How does an antibody grip a helical surface that offers little more than alanines and threonines in the middle, with charged side chains around the edges? Those small residues call for close nonpolar packing, while the glutamates, aspartate and lysine nearby need either water or a suitable partner. That is the problem posed by this site on a DUF2277 family protein from Nocardia.

The target sequence is: MSRNITVLRGLEPPATEQEIYAAAQEYVRKVGGVSGLSSTTKPAFDKAVATIAAATTTLLAELPTRGLPPTTDSPLR

The starting binder is an antibody Fv: VH: QITLKESGPTLVKPTQTLTLTCTFSGFSLSTSGVLLSWIRQPPGKALEWLALIFWRARNSNNPSLKSRLTVTKDTSKNQVVLTMTNMDPVDTATYYCARVLSLFILDYWGQGTLVTVSS VL: DIQMTQSPSSLSTSVGDRVTITCRASQGITFLIAWYQQKPGKAPKLLIYEANILQSGVASRFSGSGSGTDFTFTISSLQPEDVATYFCQQYTFRPHTFGQGTKLEIK

Here is the predicted structure of the unmutated complex.
């Protein structure tokens, strides 16, 4: 289980930029198989992370409000 | 065609509350991935971001102005209203609203409205 | 807050010259920087986003580069209609902050 990929919907206060970014970064690192960044892998990595973080921000803003908070707190709380 | 227009008073006295309306057309704030922003520019100075407005979620206001700044939305009228309390001469600026797309770029801007705060 | 330090603050050069303007971020912002053109009495116009992507309808003489903290905006061959103030904006972390601008003039 990834530490930074947790349920962010319904957190109070709402999920922070840092929480969303951390989840996106961990996802891209795992799926992309990138353990270290070089001058050749960093641009693609950064773009993927930024794109996924932005899409996640939009997702959380557009989903209906949950009735209950998540059972697991974000790692950054 | 995408347009945004800021409207409201052009002269405000110190301590008064400013209310500005952004009326937009050619897009809807309820469209996935579309947001709106308020930005201001004091004469001869850098632009300052004020707020990022979401359809359903709580708006993200600039912390430096958070206690003075309220933004409300009326998506049925394609309007967003900026309210700023306790105006001061340092708040004299051109106020803009702008459309925000993915990755939070500001792709269409209103023409702006100059608000002067003076006795 | 992330400070964007732009240089030079003003620049006077000739038609046809290459123009270079820089922005430095006070901390790493990856690549989410935009460049705007603002003519007197007008709203800013988006020219470049994501450091190096040209906005639709913008002339190809405009370009951008950089990553991390150091970013560059270039006009390959200055035209008379390019007289304006240019500024950068980081949009990686809120509050999204702007450079103070570079006033570009023709000699």
């Amino acid at each position: 289980m990834s530490r930074n990929i947790t349920v962010l919907r319904g957190l109070e206060p709402p999920a922070t930029e840092q929480e969303i970014y951390a989840a996106a970064q961990e996802y891209v690192r795992k799926v992309g198989g990138v353990s270290g960044l070089s001058s050749t892998t960093k641009p693609a990595f950064d773009k993927a992370v930024a794109t996924i973080a932005a899409a996640t921000t939009t997702l959380l803003a557009e989903l209906p409000t949950r009735g209950l908070p998540p059972t697991t707190d974000s790692p950054l709380r | 065609q995408i347009t945004l227009k800021e409207s409201g008073p052009t002269l405000v006295k110190p301590t008064q509350t400013l209310t500005l309306t952004c009326t937009f057309s050619g897009f809807s704030l309820s469209t996935s991935g579309v947001l709106l922003s308020w930005i201001r520019q004091p004469p001869g100075k850098a632009l300052e971001w004020l707020a990022l407005i979401f359809w359903r979620a709580r708006n993200s206001n600039n912390p430096s102005l958070k206690s003075r700044l309220t933004v409300t939305k009326d998506t049925s009228k394609n309007q967003v209203v900026l309210t700023m309390t306790n105006m001061d001469p340092v708040d004299t600026a051109t106020y803009y609203c702008a459309r925000v797309l993915s990755l939070f770029i500001l792709d269409y801007w209103g023409q702006g409205t100059l608000v002067t705060v003076s006795s | 807050d992330i400070q964007m330090t732009q240089s030079p603050s003003s620049l006077s050069t000739s038609v046809g010259d290459r123009v270079t303007i820089t922005c430095r971020a006070s901390q790493g912002i990856t690549f989410l920087i935009a460049w705007y053109q603002q003519k007197p009495g007008k709203a800013p116009k988006l020219l470049i986003y994501e450091a190096n992507i040209l906005q639709s309808g913008v002339a190809s003489r405009f370009s951008g580069s950089g990553s991390g903290t150091d970013f560059t905006f270039t006009i390959s061959s200055l035209q008379p209609e390019d007289v304006a103030t240019y500024f950068c904006q980081q949009y990686t972390f809120r509050p999204h902050t702007f450079g103070q601008g570079t006033k570009l003039e023709i000699k």

HC and LC mark the binder's heavy and light chains, each numbered sequentially rather than by an antibody scheme. Every structure and every effect on binding here is computed, not measured.

In the starting model, HC L103 and F104 cover target A54, and HC F54 lies against target T57 and A61. LC F31 rests on target D46, K47 and A50. At the edges, LC E50 pairs with target K47, LC R94 pairs with target E17, and HC S32 and G33 hydrogen-bond to target E62.

## Arginine in CDR-H2

What does HC W55→R do? It is predicted to be harmless, with binding about the same. The tryptophan has no consistent contact, whereas the arginine lies against target E62, and neighboring HC R56 gains hydrogen bonds to the backbone of target A61 and E62. These additions bring no clear benefit, so the starting design stays.

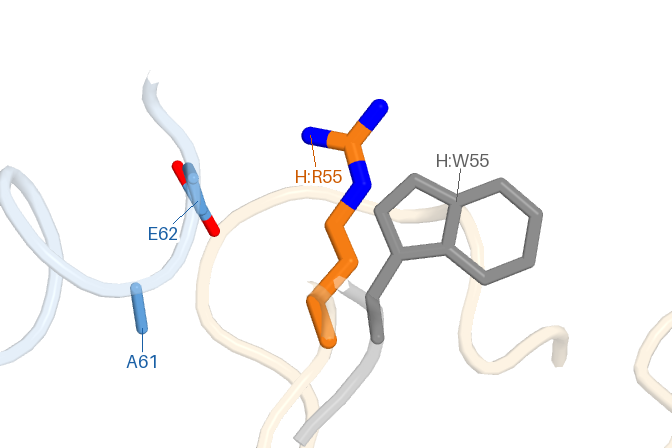
HC W55→R near target A61 and E62, with the old side chain in gray, the new one in orange and target residues in blue. Each close-up shows one of several predicted models, with close polar atoms joined by dashes; the text goes by what most predictions agree on, which may be fewer bonds.

## Alanine next door

What about trimming a side chain with HC R56→A? This too is predicted to be harmless, and it is not kept. The arginine only grazes target A61 and E62, so there may be little to lose. The variant's placement is uncertain, however, which makes that explanation tentative.

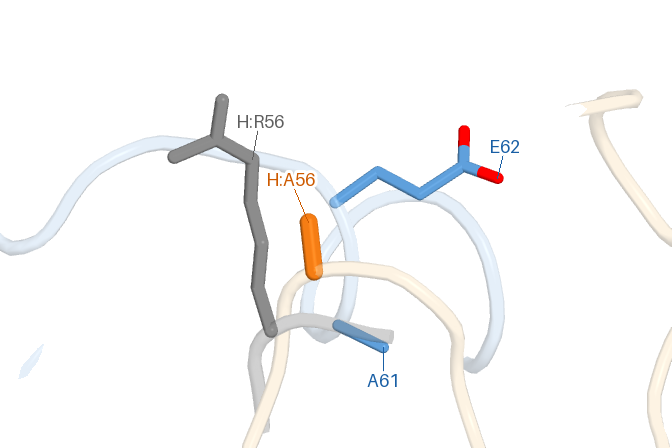
HC R56→A beside target A61 and E62.

## Histidine in CDR-H1

How does HC L35→H fare? The variant is predicted to bind far more tightly and becomes the best design so far.

The leucine has no lasting contact, and the histidine merely brushes target T58 and E62, but the binder shifts. HC F54 now meets target T58, and LC F93 meets target Q18. Meanwhile, HC S32 and G33 lose their hydrogen bonds to target E62, and HC L103 leaves target A54. The histidine's own contacts hardly explain so large a gain, which may instead come from how the whole binder sits.

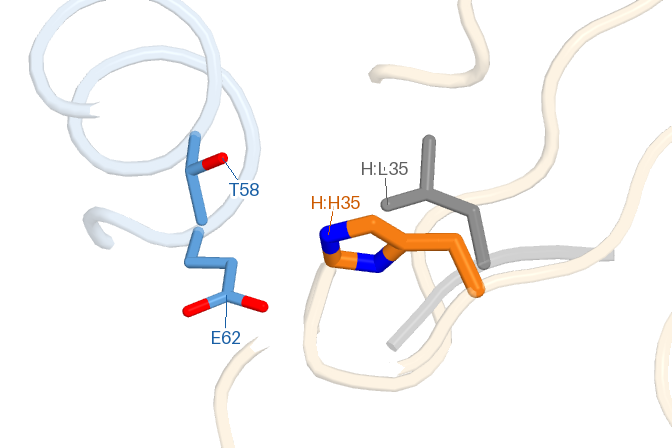
HC L35→H with target T58 and E62.

## A charge in CDR-H3

What happens with HC F104→R? The swap is predicted to be very harmful and is dropped. The phenylalanine covers target A54 and T57, and with arginine the binder can no longer be placed reliably. A patch of methyl groups probably suits a flat, nonpolar ring while offering a charge little compensation for leaving water.

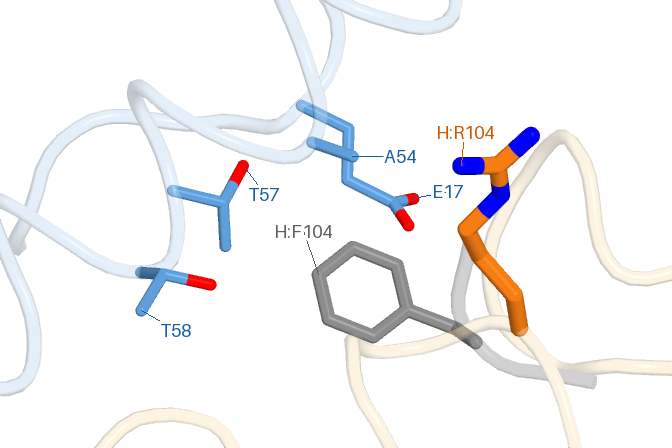
HC F104→R among target E17, A54, T57 and T58.

## HC 55 alongside the histidine

Does HC W55→R behave differently in the current design? Predicted binding is again about unchanged, and the swap is set aside.

Unlike the tryptophan, the arginine reaches target E62, this time forming a salt bridge. The binder shifts, restoring the hydrogen bonds from HC S32 and G33 to target E62 and adding one from HC H35 to target T58. However, HC F54 leaves target T58, and LC F93 leaves target E17 and Q18. The polar gains and packing losses may cancel.

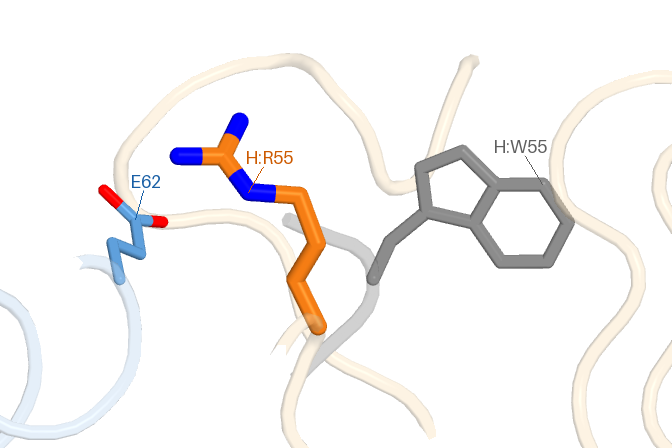
HC W55→R next to target E62.

## An amide in CDR-L2

What follows from LC E50→Q? This variant is predicted to bind more weakly, so the glutamate stays. Its salt bridge to target K47 gives way to a glancing contact from glutamine. The two side chains are similar in size, which points to the lost charge as the cause. Other changes may contribute: the heavy chain gains polar contacts with target E12 and E62, while packing on target T58 and Q18 is lost.

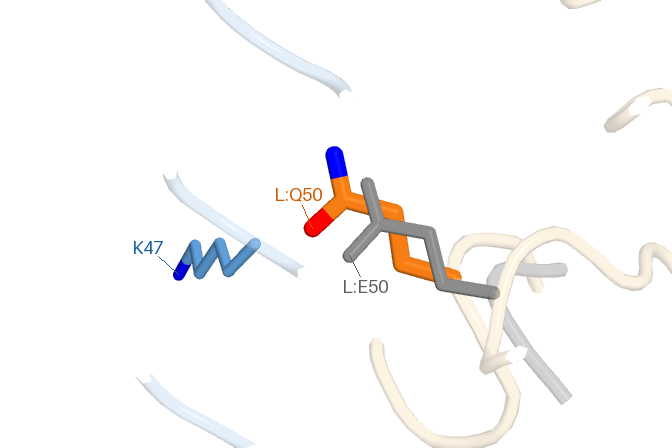
LC E50→Q beside target K47.

## A ring in CDR-L3

How does the design respond to LC T92→F? The swap is predicted to be helpful and joins HC H35 in the best design so far. The threonine only skims target E17, whereas the phenylalanine settles against target Y21. Aromatic rings can bury a good deal of surface against each other, which plausibly outweighs the loss of contact between HC F54 and target T58.

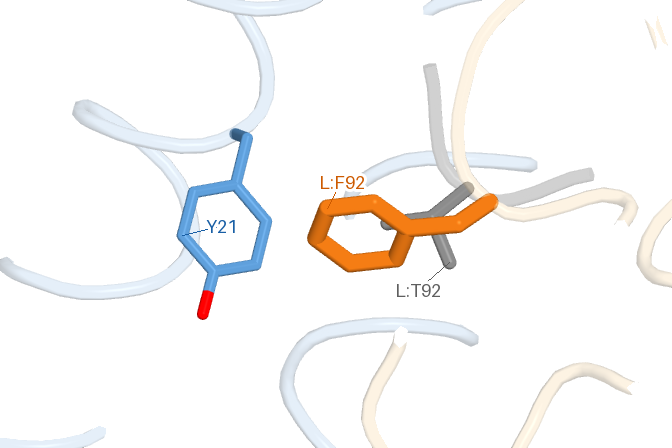
LC T92→F with target Y21.

## HC 55 with the new light chain

With LC F92 in place, what does HC W55→R do? Once more it is predicted to be harmless, and the tryptophan is retained. The arginine supplies a salt bridge to target E62 where there was no stable contact, and backbone hydrogen bonds form from HC G33 to target E62 and from HC R56 and A57 to target A61. Such bonds may do little more than replace bonds to water.

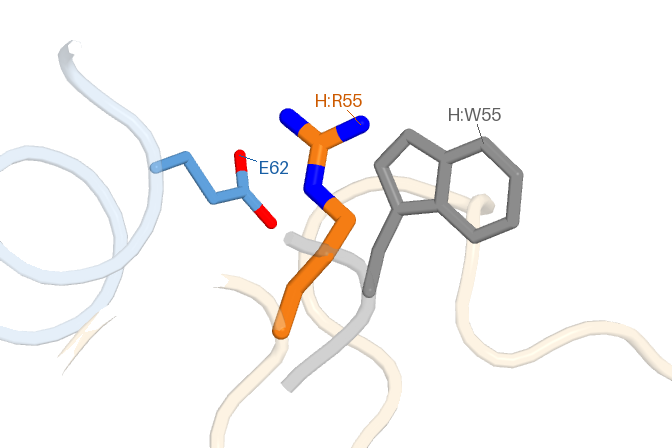
HC W55→R and target E62.

## CDR-H2 and CDR-L1 together

What comes of HC F54→R + HC R56→P + LC L32→M? The combination is predicted to bind far more weakly and is discarded. Beforehand, HC F54 touches target A61, HC R56 touches target E62, and LC L32 touches target A50. Afterward, no dependable arrangement emerges. A charge replacing a ring, or a proline constraining the loop, could be responsible, but the swaps cannot be separated.

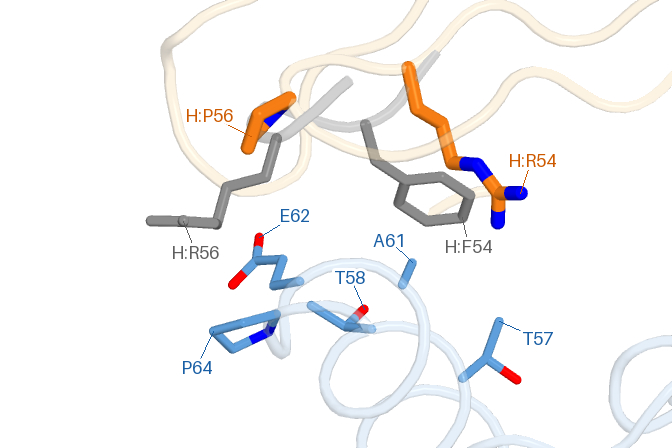
HC F54→R + HC R56→P near target T57, T58, A61 and E62.

## Exchanging polar and nonpolar

How about HC L103→Q + LC F31→K + LC R94→F? Together they are predicted to be very harmful, and none is kept.

HC L103 and LC F31 both cover target A50, with the ring also spanning target D46 and K47. LC R94 holds target E17 through packing, a salt bridge and a backbone hydrogen bond. The variant's position is unresolved, but the chemistry looks mismatched: packing residues turn polar, and a glutamate loses its positive partner.

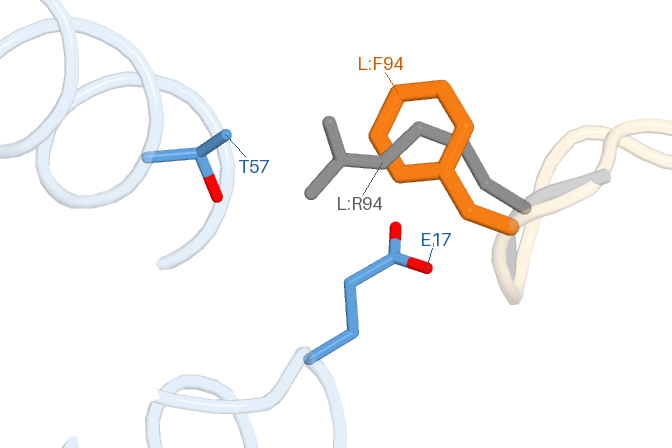
LC R94→F near target E17 and T57, with the variant laid onto the earlier design's pose.

## Similar side chains

What is the effect of HC R56→K + LC T30→V + LC F93→Y? The variant is predicted to bind much more weakly and is not carried forward.

LC V30 keeps the threonine's contact with target D46. HC K56 only brushes target A61 and E62, where arginine rested against the glutamate. LC Y93 still meets target E17 and Q18 but loses target Y21. That aromatic contact may matter, although these modest changes do not fully explain so large a drop.

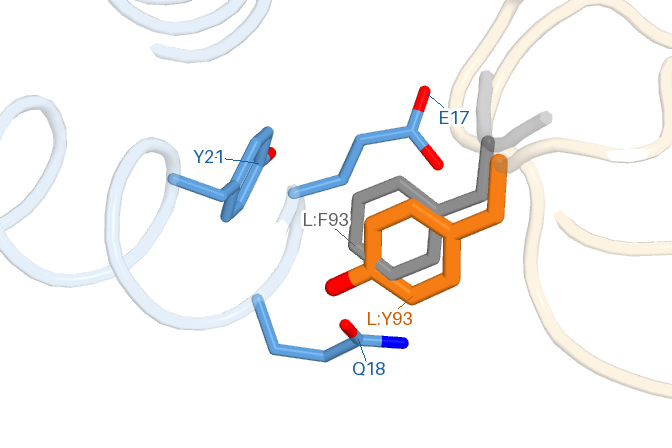
LC F93→Y with target E17, Q18 and Y21.

## Leucine in CDR-H3

Where does HC F104→L leave the design? It is predicted to be harmful, so the phenylalanine remains. Leucine fails to maintain the ring's contacts with target A54 and T57. HC L103 also leaves target A50 and HC R56 loses its packing against target E62, though polar contacts appear with target E12, A61 and E62. Taken with the arginine trial, this suggests that the position needs reach and shape as well as nonpolar character.

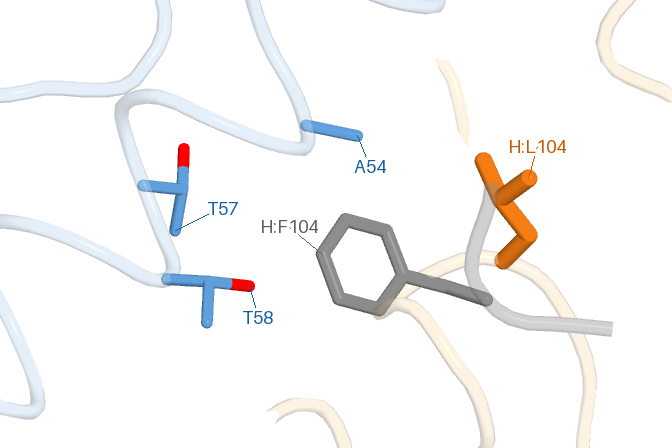
HC F104→L beside target A54, T57 and T58.

## A ring and two lysines

What results from HC R58→F + LC F93→K + LC R94→K? This set is predicted to be very harmful and is left behind. HC R58 only grazes target A61, but LC F93 spans target E17, Q18 and Y21, and LC R94 pairs with target E17. Lysine may replace neither the ring's surface nor arginine's bonding geometry, though without a trustworthy model of the variant, no single swap can be blamed.

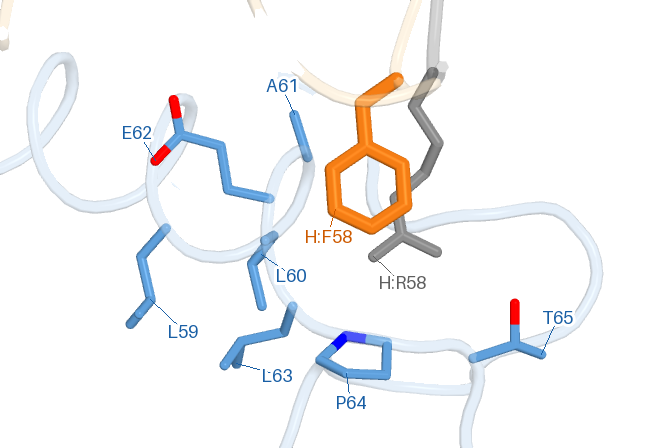
HC R58→F near target L59 through T65, with the variant laid onto the earlier design's pose.

## CDR-H1 and CDR-L3 together

How does HC H35→V + LC F92→T + LC F93→M turn out? It is predicted to bind far more weakly, leaving the best design so far unchanged. The swaps remove the histidine near target T58 and both rings that touch target Y21, and the binder's placement becomes uncertain. The loss fits the earlier gains at HC 35 and LC 92 without revealing each swap's share.

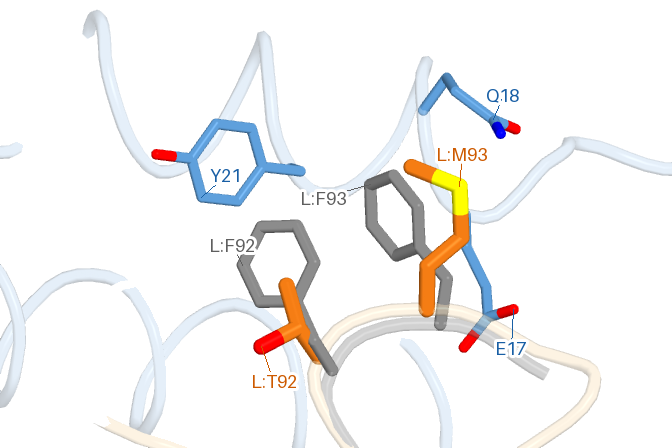
LC F93→M + LC F92→T near target E17, Q18 and Y21, with the variant laid onto the earlier design's pose.

## CDR-H2 and CDR-H3 together

What does HC W55→R + HC R56→G + HC L101→I bring? The combination is predicted to be helpful, and all three swaps are kept.

HC R55 packs against target E62 and forms a salt bridge that the tryptophan could not. HC G56 gives up the old arginine's packing on that glutamate, only skimming it and target A61. Neither residue at HC 101 contacts the target consistently. Since HC W55→R alone made no clear difference, glycine may relax the loop or isoleucine may adjust internal packing, but the credit belongs to the set.

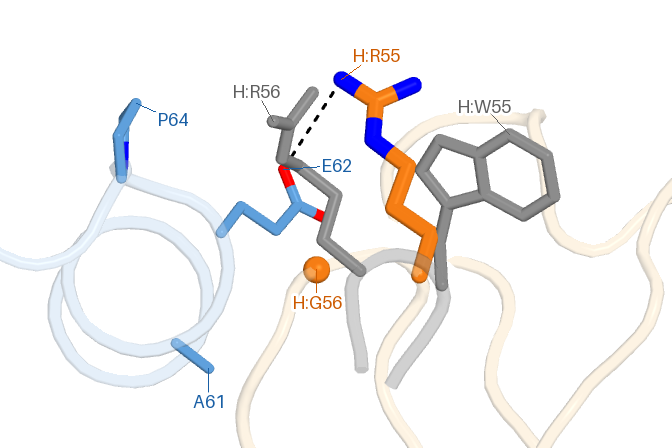
HC R56→G + HC W55→R with target A61, E62 and P64.

## What this target wants

The best design overall carries HC L35→H + HC W55→R + HC R56→G + HC L101→I + LC T92→F. It is predicted to bind far more tightly than the start, with a confidently modelled interface.

Its sequence is: VH: QITLKESGPTLVKPTQTLTLTCTFSGFSLSTSGVHLSWIRQPPGKALEWLALIFRGARNSNNPSLKSRLTVTKDTSKNQVVLTMTNMDPVDTATYYCARVISLFILDYWGQGTLVTVSS VL: DIQMTQSPSSLSTSVGDRVTITCRASQGITFLIAWYQQKPGKAPKLLIYEANILQSGVASRFSGSGSGTDFTFTISSLQPEDVATYFCQQYFFRPHTFGQGTKLEIK

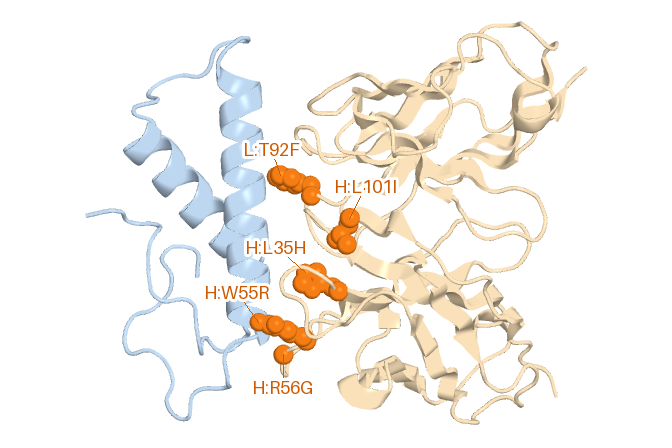
The whole final complex, with the target in pale blue, the binder in pale orange and side chains that differ from the start as orange spheres.

The predictions favor aromatic rings over the target's small helical residues: HC F104 on target A54 and T57, HC F54 on target T57, T58 and A61, and LC F31 around target A50. They also favor LC F92 and F93 against target Y21, and histidine at HC 35 beside target T58. Single swaps support HC H35, HC F104 and LC F92, while the other rings rest on contacts and combined swaps.

Around the edges, the predictions favor opposite charges: LC E50 for target K47, LC R94 for target E17, and HC R55 for target E62, the last showing a gain only alongside HC G56 and I101. They argue against shrinking or charging HC F104, neutralizing LC E50, or replacing several interface residues at once when one is a contacting ring, even with similar side chains.